# Reading mutations in a nanobody against a DUF5666 protein

The target is a DUF5666 domain-containing protein from Inquilinus.

Target sequence: MAQAPVVVAQAPATTVYVPARPMLTEKSGLIDFVLTDGSGRPEGAILRDKTLIRFSPSLAAAMDPDRSRLAPGRPLVVRGTVTGGRKSPALEAVEMGTDIYSMVTLGY

Starting nanobody, numbered sequentially rather than by an antibody scheme: QVQLVESGGGLVQAGGSLRLSCVVSGSISSNYYIGWYRQAPGKQRELVAAISSGGGTNYVDSVKGRFTISKDNAKKTVYLQMNSLKPEDTADYFCNLIDIDDLDNDVWGQGTQVTVSS

Here is the predicted structure of the unmutated complex.
Amino acid sequence: MAQAPVVVAQAPATTVYVPARPMLTEKSGLIDFVLTDGSGRPEGAILRDKTLIRFSPSLAAAMDPDRSRLAPGRPLVVRGTVTGGRKSPALEAVEMGTDIYSMVTLGY
Amino acid sequence: QVQLVESGGGLVQAGGSLRLSCVVSGSISSNYYIGWYRQAPGKQRELVAAISSGGGTNYVDSVKGRFTISKDNAKKTVYLQMNSLKPEDTADYFCNLIDIDDLDNDVWGQGTQVTVSS
């Protein structure tokens, strides 16, 4: 499976650098709910298959600056690390986008 | 054990209003979402609106500006105020509770029918 380019706000251009995106779990699906904090900022999503996605408000703002993409019924692709127990696992997003070709990240 | 009981459905003329109630009984976590879903005959169940324990709300585009989800923590009740109703809003309406701490144990009510006549 080909990986989409990831936009990083700042990268060292002159360094001989091998690694490597971390080993991340990828999940995709349609959004069932958008999780918001008490002030209305997006902080996560639940996909229709009941996958819990958590992300920082800063990452959400980078991925969805016009507030049109993080909404019920919209597609979401996430790459991140699995946290929590088996009963309620969560995917802590490092990269996310509407498809694999538009992934954004704030860095690793 | 958590149970959800919906009420407030009925027959209403287009342009009218209804308020649905979802009464929650039993113990729930402090970290949850309650959503209203609807299902018209021959169609898949779809989200309409959701509210979190912290008060954040979500709506599908087709109901924004017409429907309002709210909650009353003292009565353990979630409401869906439906205004400017259209015939395409005709469906069975169900409330659903998702416990963020136990995603495999979601709960559904039995539903309440809303019929919007032209």

All structures and outcomes here are computed predictions, not laboratory measurements.

## CDR3 and its neighbouring loops

Problem: The binder's Leu103 rests against target Leu52, and its backbone hydrogen-bonds to target Ser88. What does Leu103 to Asn do?

Solution: The modelled interface holds about level, and the starting design remains the baseline. The nanobody shifts, with Asn103 hydrogen-bonding to target Thr83 and touching Gly84 and Ala90. New polar contacts may offset the lost hydrophobic one.

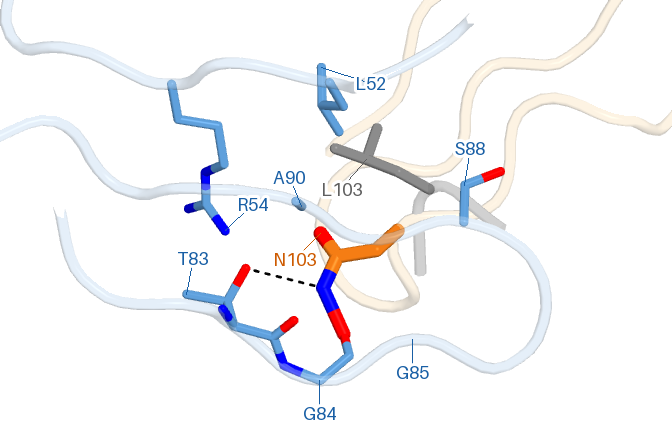
Leu103 (gray) to Asn (orange), overlaid in the new pose, with target Leu52, Thr83, Ser88 and Ala90 in blue. The close-ups each come from a single predicted structure, whose polar contacts are dashed; the discussion ignores those that don't recur across predictions.

Problem: In CDR2, Asn58 touches target Val34 and hydrogen-bonds to its backbone. How does Asn58 to Val fare together with Leu103 to Ser, beside target Leu52?

Solution: The modelled interface deteriorates, and the mutant has no reliable placement. Valine's side chain cannot hydrogen-bond and serine offers little hydrophobic surface, so either could be responsible.

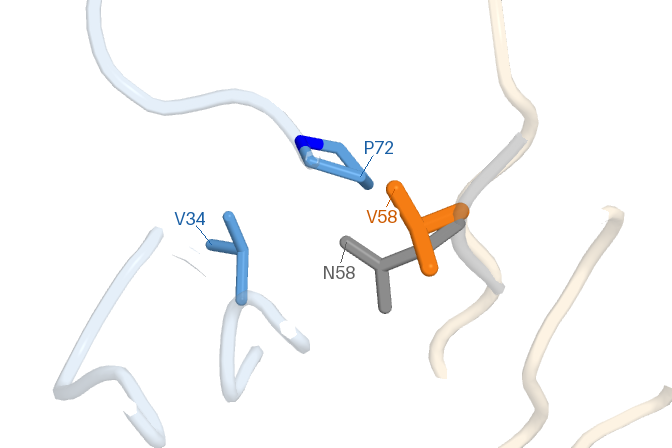
Asn58 to Val, overlaid on the baseline pose near target Val34 and Pro72.

Problem: In CDR3, Asn96 grazes target Lys50, while Ile100 lightly contacts target Leu35, Ile46, Arg54 and Ser88. What follows from Asn96 to Tyr with Ile100 to Tyr?

Solution: With this pair, the modelled interface deteriorates. No dependable pose emerges; two aromatic rings may be too bulky here, though their effects cannot be separated.

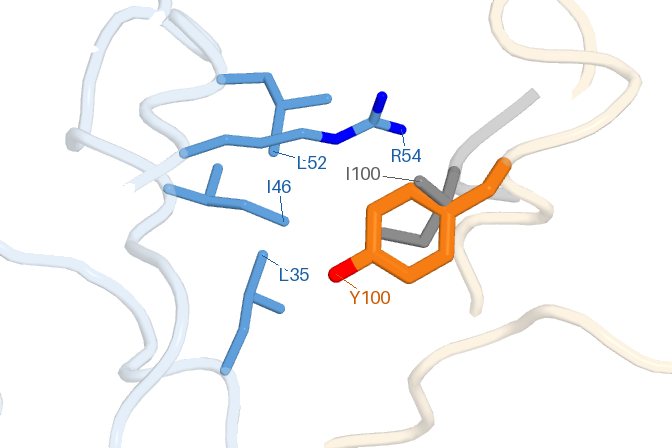
Ile100 to Tyr, overlaid on the baseline pose near target Leu35, Ile46, Leu52 and Arg54.

Problem: What about Ile100 to Arg alone, at that same spot by target Leu35, Ile46 and Arg54?

Solution: Again the modelled interface deteriorates, leaving the pose uncertain. A long, positive side chain probably suits neither the hydrophobic residues nor the target's nearby arginine.

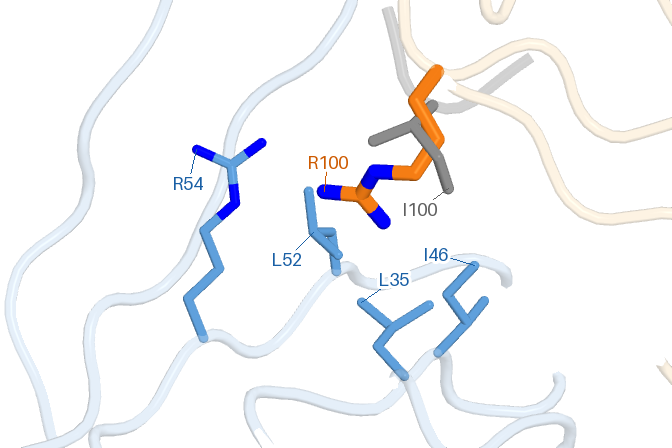
Ile100 to Arg, overlaid on the baseline pose near target Leu35, Ile46, Leu52 and Arg54.

Problem: Tyr33 in CDR1 lies against target Leu35, and binder Asn58 bonds to the backbone of target Val34. What happens with Tyr33 to Asn plus Asn58 to Arg?

Solution: The modelled interface deteriorates. The mutant cannot be placed with confidence, which could reflect the missing ring, the replaced amide at 58, or both.

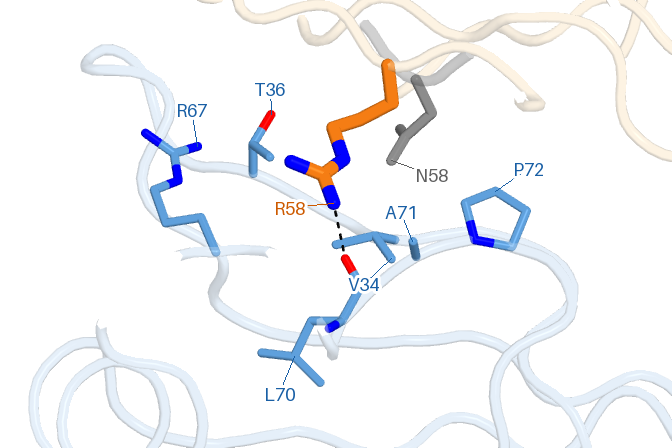
Asn58 to Arg, with target Val34, Thr36, Arg67 and Pro72.

Problem: Another mutant combines Tyr33 to Asp with Tyr59 to His. The first tyrosine covers target Leu35, and the second brushes target Pro72. What is the effect?

Solution: Here the modelled interface deteriorates, with no settled pose. A charge beside target Leu35 is a plausible cost, but the histidine may contribute too.

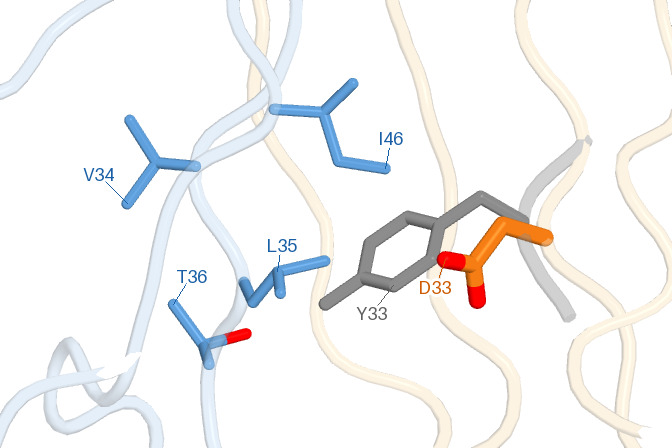
Tyr33 to Asp, overlaid on the baseline pose near target Val34, Leu35, Thr36 and Ile46.

Problem: Binder Gly56 just reaches target Thr36, and Leu103 leans on target Leu52. How does Gly56 to Ala with Leu103 to Asp compare with the baseline?

Solution: The modelled interface deteriorates, and no clear arrangement is predicted. Aspartate may be harder to accommodate near target Leu52 than neutral asparagine, although alanine's share is unknown.

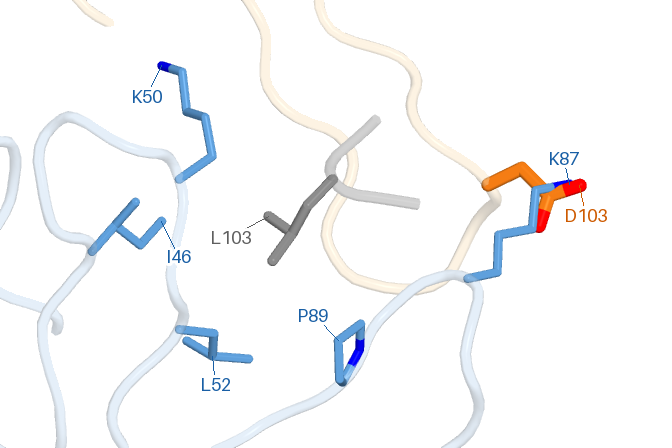
Leu103 to Asp, overlaid on the baseline pose near target Ile46, Lys50, Leu52 and Lys87.

## The middle of CDR3

Problem: Binder Asp101 hydrogen-bonds through its backbone to target Ser88. What comes of Asp101 to Leu?

Solution: This mutant's modelled interface deteriorates, and its pose is doubtful. Leucine has the same backbone groups, so that contact alone does not explain the result.

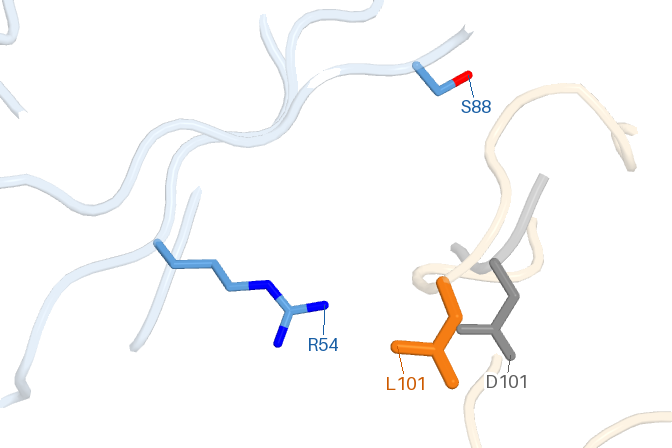
Asp101 to Leu, with target Arg54 and Ser88.

Problem: Binder Ile100 sits loosely by target Leu35 and Ile46, and also by the polar Arg54 and Ser88. Which way does Ile100 to Asn go?

Solution: The modelled interface deteriorates, without a trustworthy pose. Since asparagine is fairly close to isoleucine in size, the position seems sensitive to more than bulk, probably to hydrophobic character and shape.

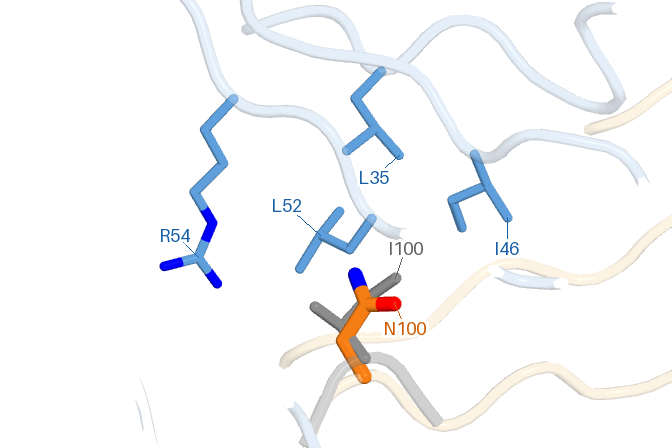
Ile100 to Asn, overlaid on the baseline pose near target Leu35, Ile46, Leu52 and Arg54.

Problem: Binder Ile98 makes glancing contact with target Lys50. What does Ile98 to Pro change?

Solution: The modelled interface is about as good as before, so the baseline stays. Proline presses against target Lys50, but the nanobody adopts a different pose. This says little about whether proline fits the original arrangement.

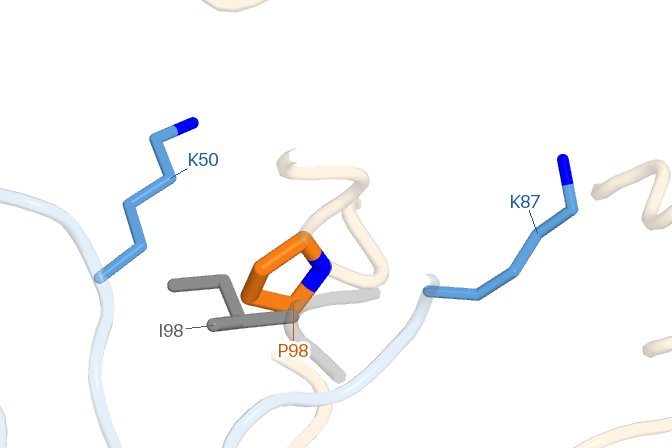
Ile98 to Pro, overlaid in the new pose, with target Lys50 and Lys87.

## CDR2 along the target strand

Problem: Binder Ile34 has no consistent target contact, and Gly56 skims target Thr36. What results from Ile34 to Thr with Gly56 to Ser?

Solution: The modelled interface improves greatly, and both mutations enter the baseline. Ser56 hydrogen-bonds to target Thr36, framework Tyr37 gains packing against target Asp32, and Thr34 still makes no steady contact. Serine's hydroxyl is the visible explanation, but threonine could help indirectly, and neither mutation is tested alone.

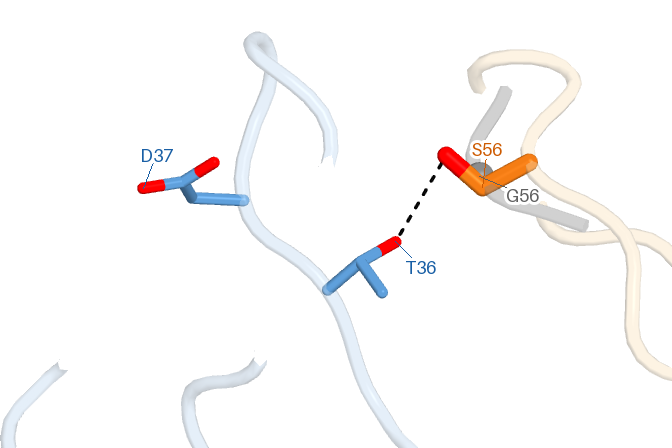
Gly56 to Ser, with target Thr36 and Asp37.

Problem: Binder Tyr59 and Asp106 make only faint contact, with target Pro72 and Lys50 respectively. How does Tyr59 to Arg with Asp106 to Leu turn out?

Solution: The modelled interface deteriorates sharply. Neither new residue keeps a target contact, and the pose shifts. Binder Asp102 gains a salt bridge to target Lys87, but Tyr37 and Asn58 lose their packing along target Asp32 to Val34. Peripheral residues may therefore help position the central ones.

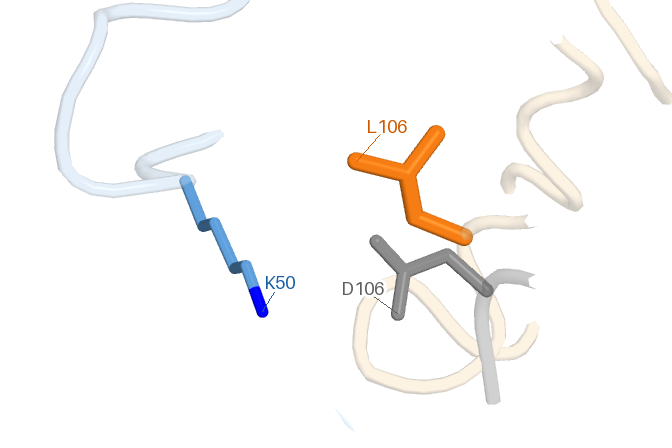
Asp106 to Leu, with target Lys50.

Problem: In the baseline, Asn58 nestles against target Phe33, Val34 and Pro72 and hydrogen-bonds to the Val34 backbone. What does Asn58 to Leu do?

Solution: The modelled interface deteriorates severely, and no convincing pose remains. Leucine resembles asparagine in shape but lacks its amide, which suggests that the hydrogen bond matters even among hydrophobic neighbours.

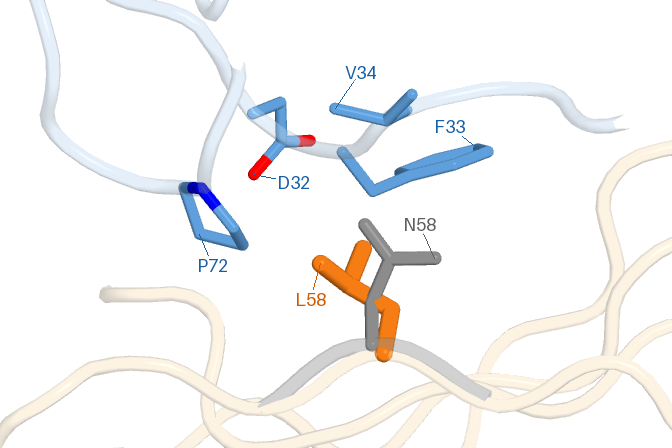
Asn58 to Leu, overlaid on the baseline pose near target Asp32, Phe33, Val34 and Pro72.

Problem: Starting from those same contacts with target Phe33, Val34 and Pro72, what does Asn58 to Gln do?

Solution: By a wide margin, the modelled interface improves, making this mutant the baseline. Gln58 keeps the packing and the hydrogen bond. In CDR3, Ile100 settles onto target Leu35 and Ile46, and Leu103 forms a backbone-to-backbone hydrogen bond with target Lys87. Meanwhile Ser56 loses its bond to target Thr36, as Asp101 and Asp102 lose theirs to target Ser88. The longer amide may preserve the anchor while letting CDR3 seat better.

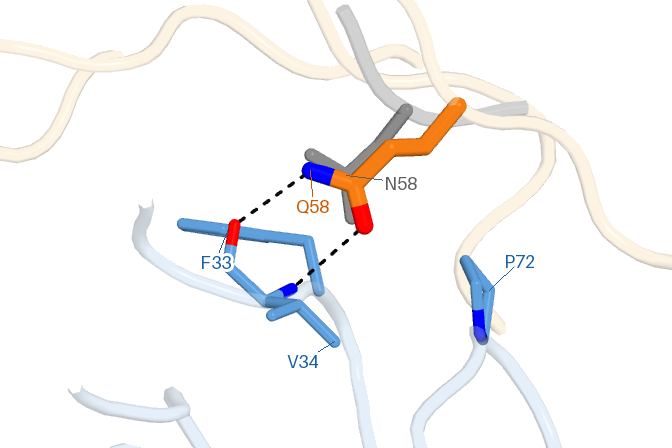
Asn58 to Gln, with target Phe33, Val34 and Pro72.

## CDR3 near target Leu52 and Ser88

Problem: Binder Ile100 now fits against target Leu35, Ile46 and Leu52, with its backbone bonded to Ser88. How does Ile100 to Leu fare?

Solution: The modelled interface deteriorates. Of those contacts, leucine retains only target Leu35. The two residues are isomers, so isoleucine's branching close to the backbone probably matches this patch better.

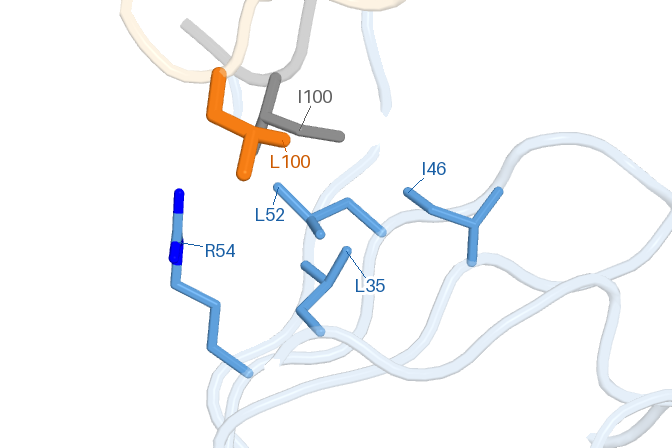
Ile100 to Leu, with target Leu35, Ile46, Leu52 and Arg54.

Problem: Binder Tyr59 brushes target Pro72, and Asp101 now grazes target Lys87 and Ser88. What happens with Tyr59 to Phe plus Asp101 to Glu?

Solution: Although both mutations are conservative, the modelled interface deteriorates. The backbones of Glu101 and Asp102 bond to target Ser88, and Ile100 trades target Ile46 for Phe33. However, binder Ala50 loses its packing on target Phe33, and Leu103 its bond to target Lys87. The losses may outweigh the gains, though neither mutation can be singled out.

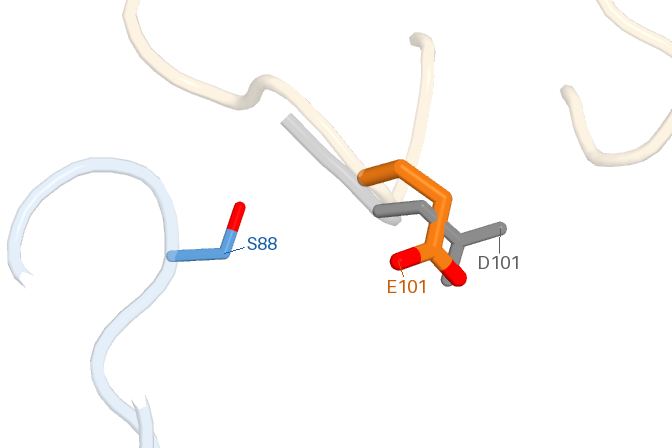
Asp101 to Glu, with target Ser88.

## The whole interface

The best design carries Ile34 to Thr, Gly56 to Ser and Asn58 to Gln. Its modelled interface improves greatly on the start and is predicted with confidence.

Its sequence: QVQLVESGGGLVQAGGSLRLSCVVSGSISSNYYTGWYRQAPGKQRELVAAISSGGSTQYVDSVKGRFTISKDNAKKTVYLQMNSLKPEDTADYFCNLIDIDDLDNDVWGQGTQVTVSS

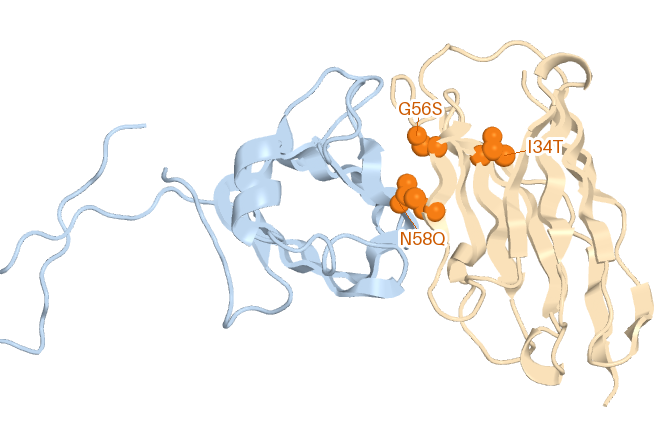
The final complex, with the target pale blue, the binder pale orange and the mutated side chains as orange spheres.

The predictions favor a binder that covers the target strand from Asp32 to Thr36. Binder Tyr33, Leu47, Ala50, Gln58 and Ile98 gather around target Phe33, with Tyr33 also reaching target Leu35. Polar contacts flank this core: Tyr37 hydrogen-bonds to target Asp32 and Lys50, Asn96 bonds to that same lysine, and Asp61 forms a salt bridge with target Arg74.

At position 58, they favor an amide that can bond to the backbone of target Val34, with glutamine ahead of asparagine. At 100, they favor isoleucine against target Leu35, Ile46 and Leu52. Leu103 adds packing on target Leu52, although asparagine is tolerated there in the starting design. Thr34 and Ser56 are supported only as a pair.

The predictions argue against leucine at 58 or 101, and against arginine, asparagine or even leucine at 100. Replacing binder Tyr33 or Tyr59 also looks risky, though that evidence comes only from double mutants.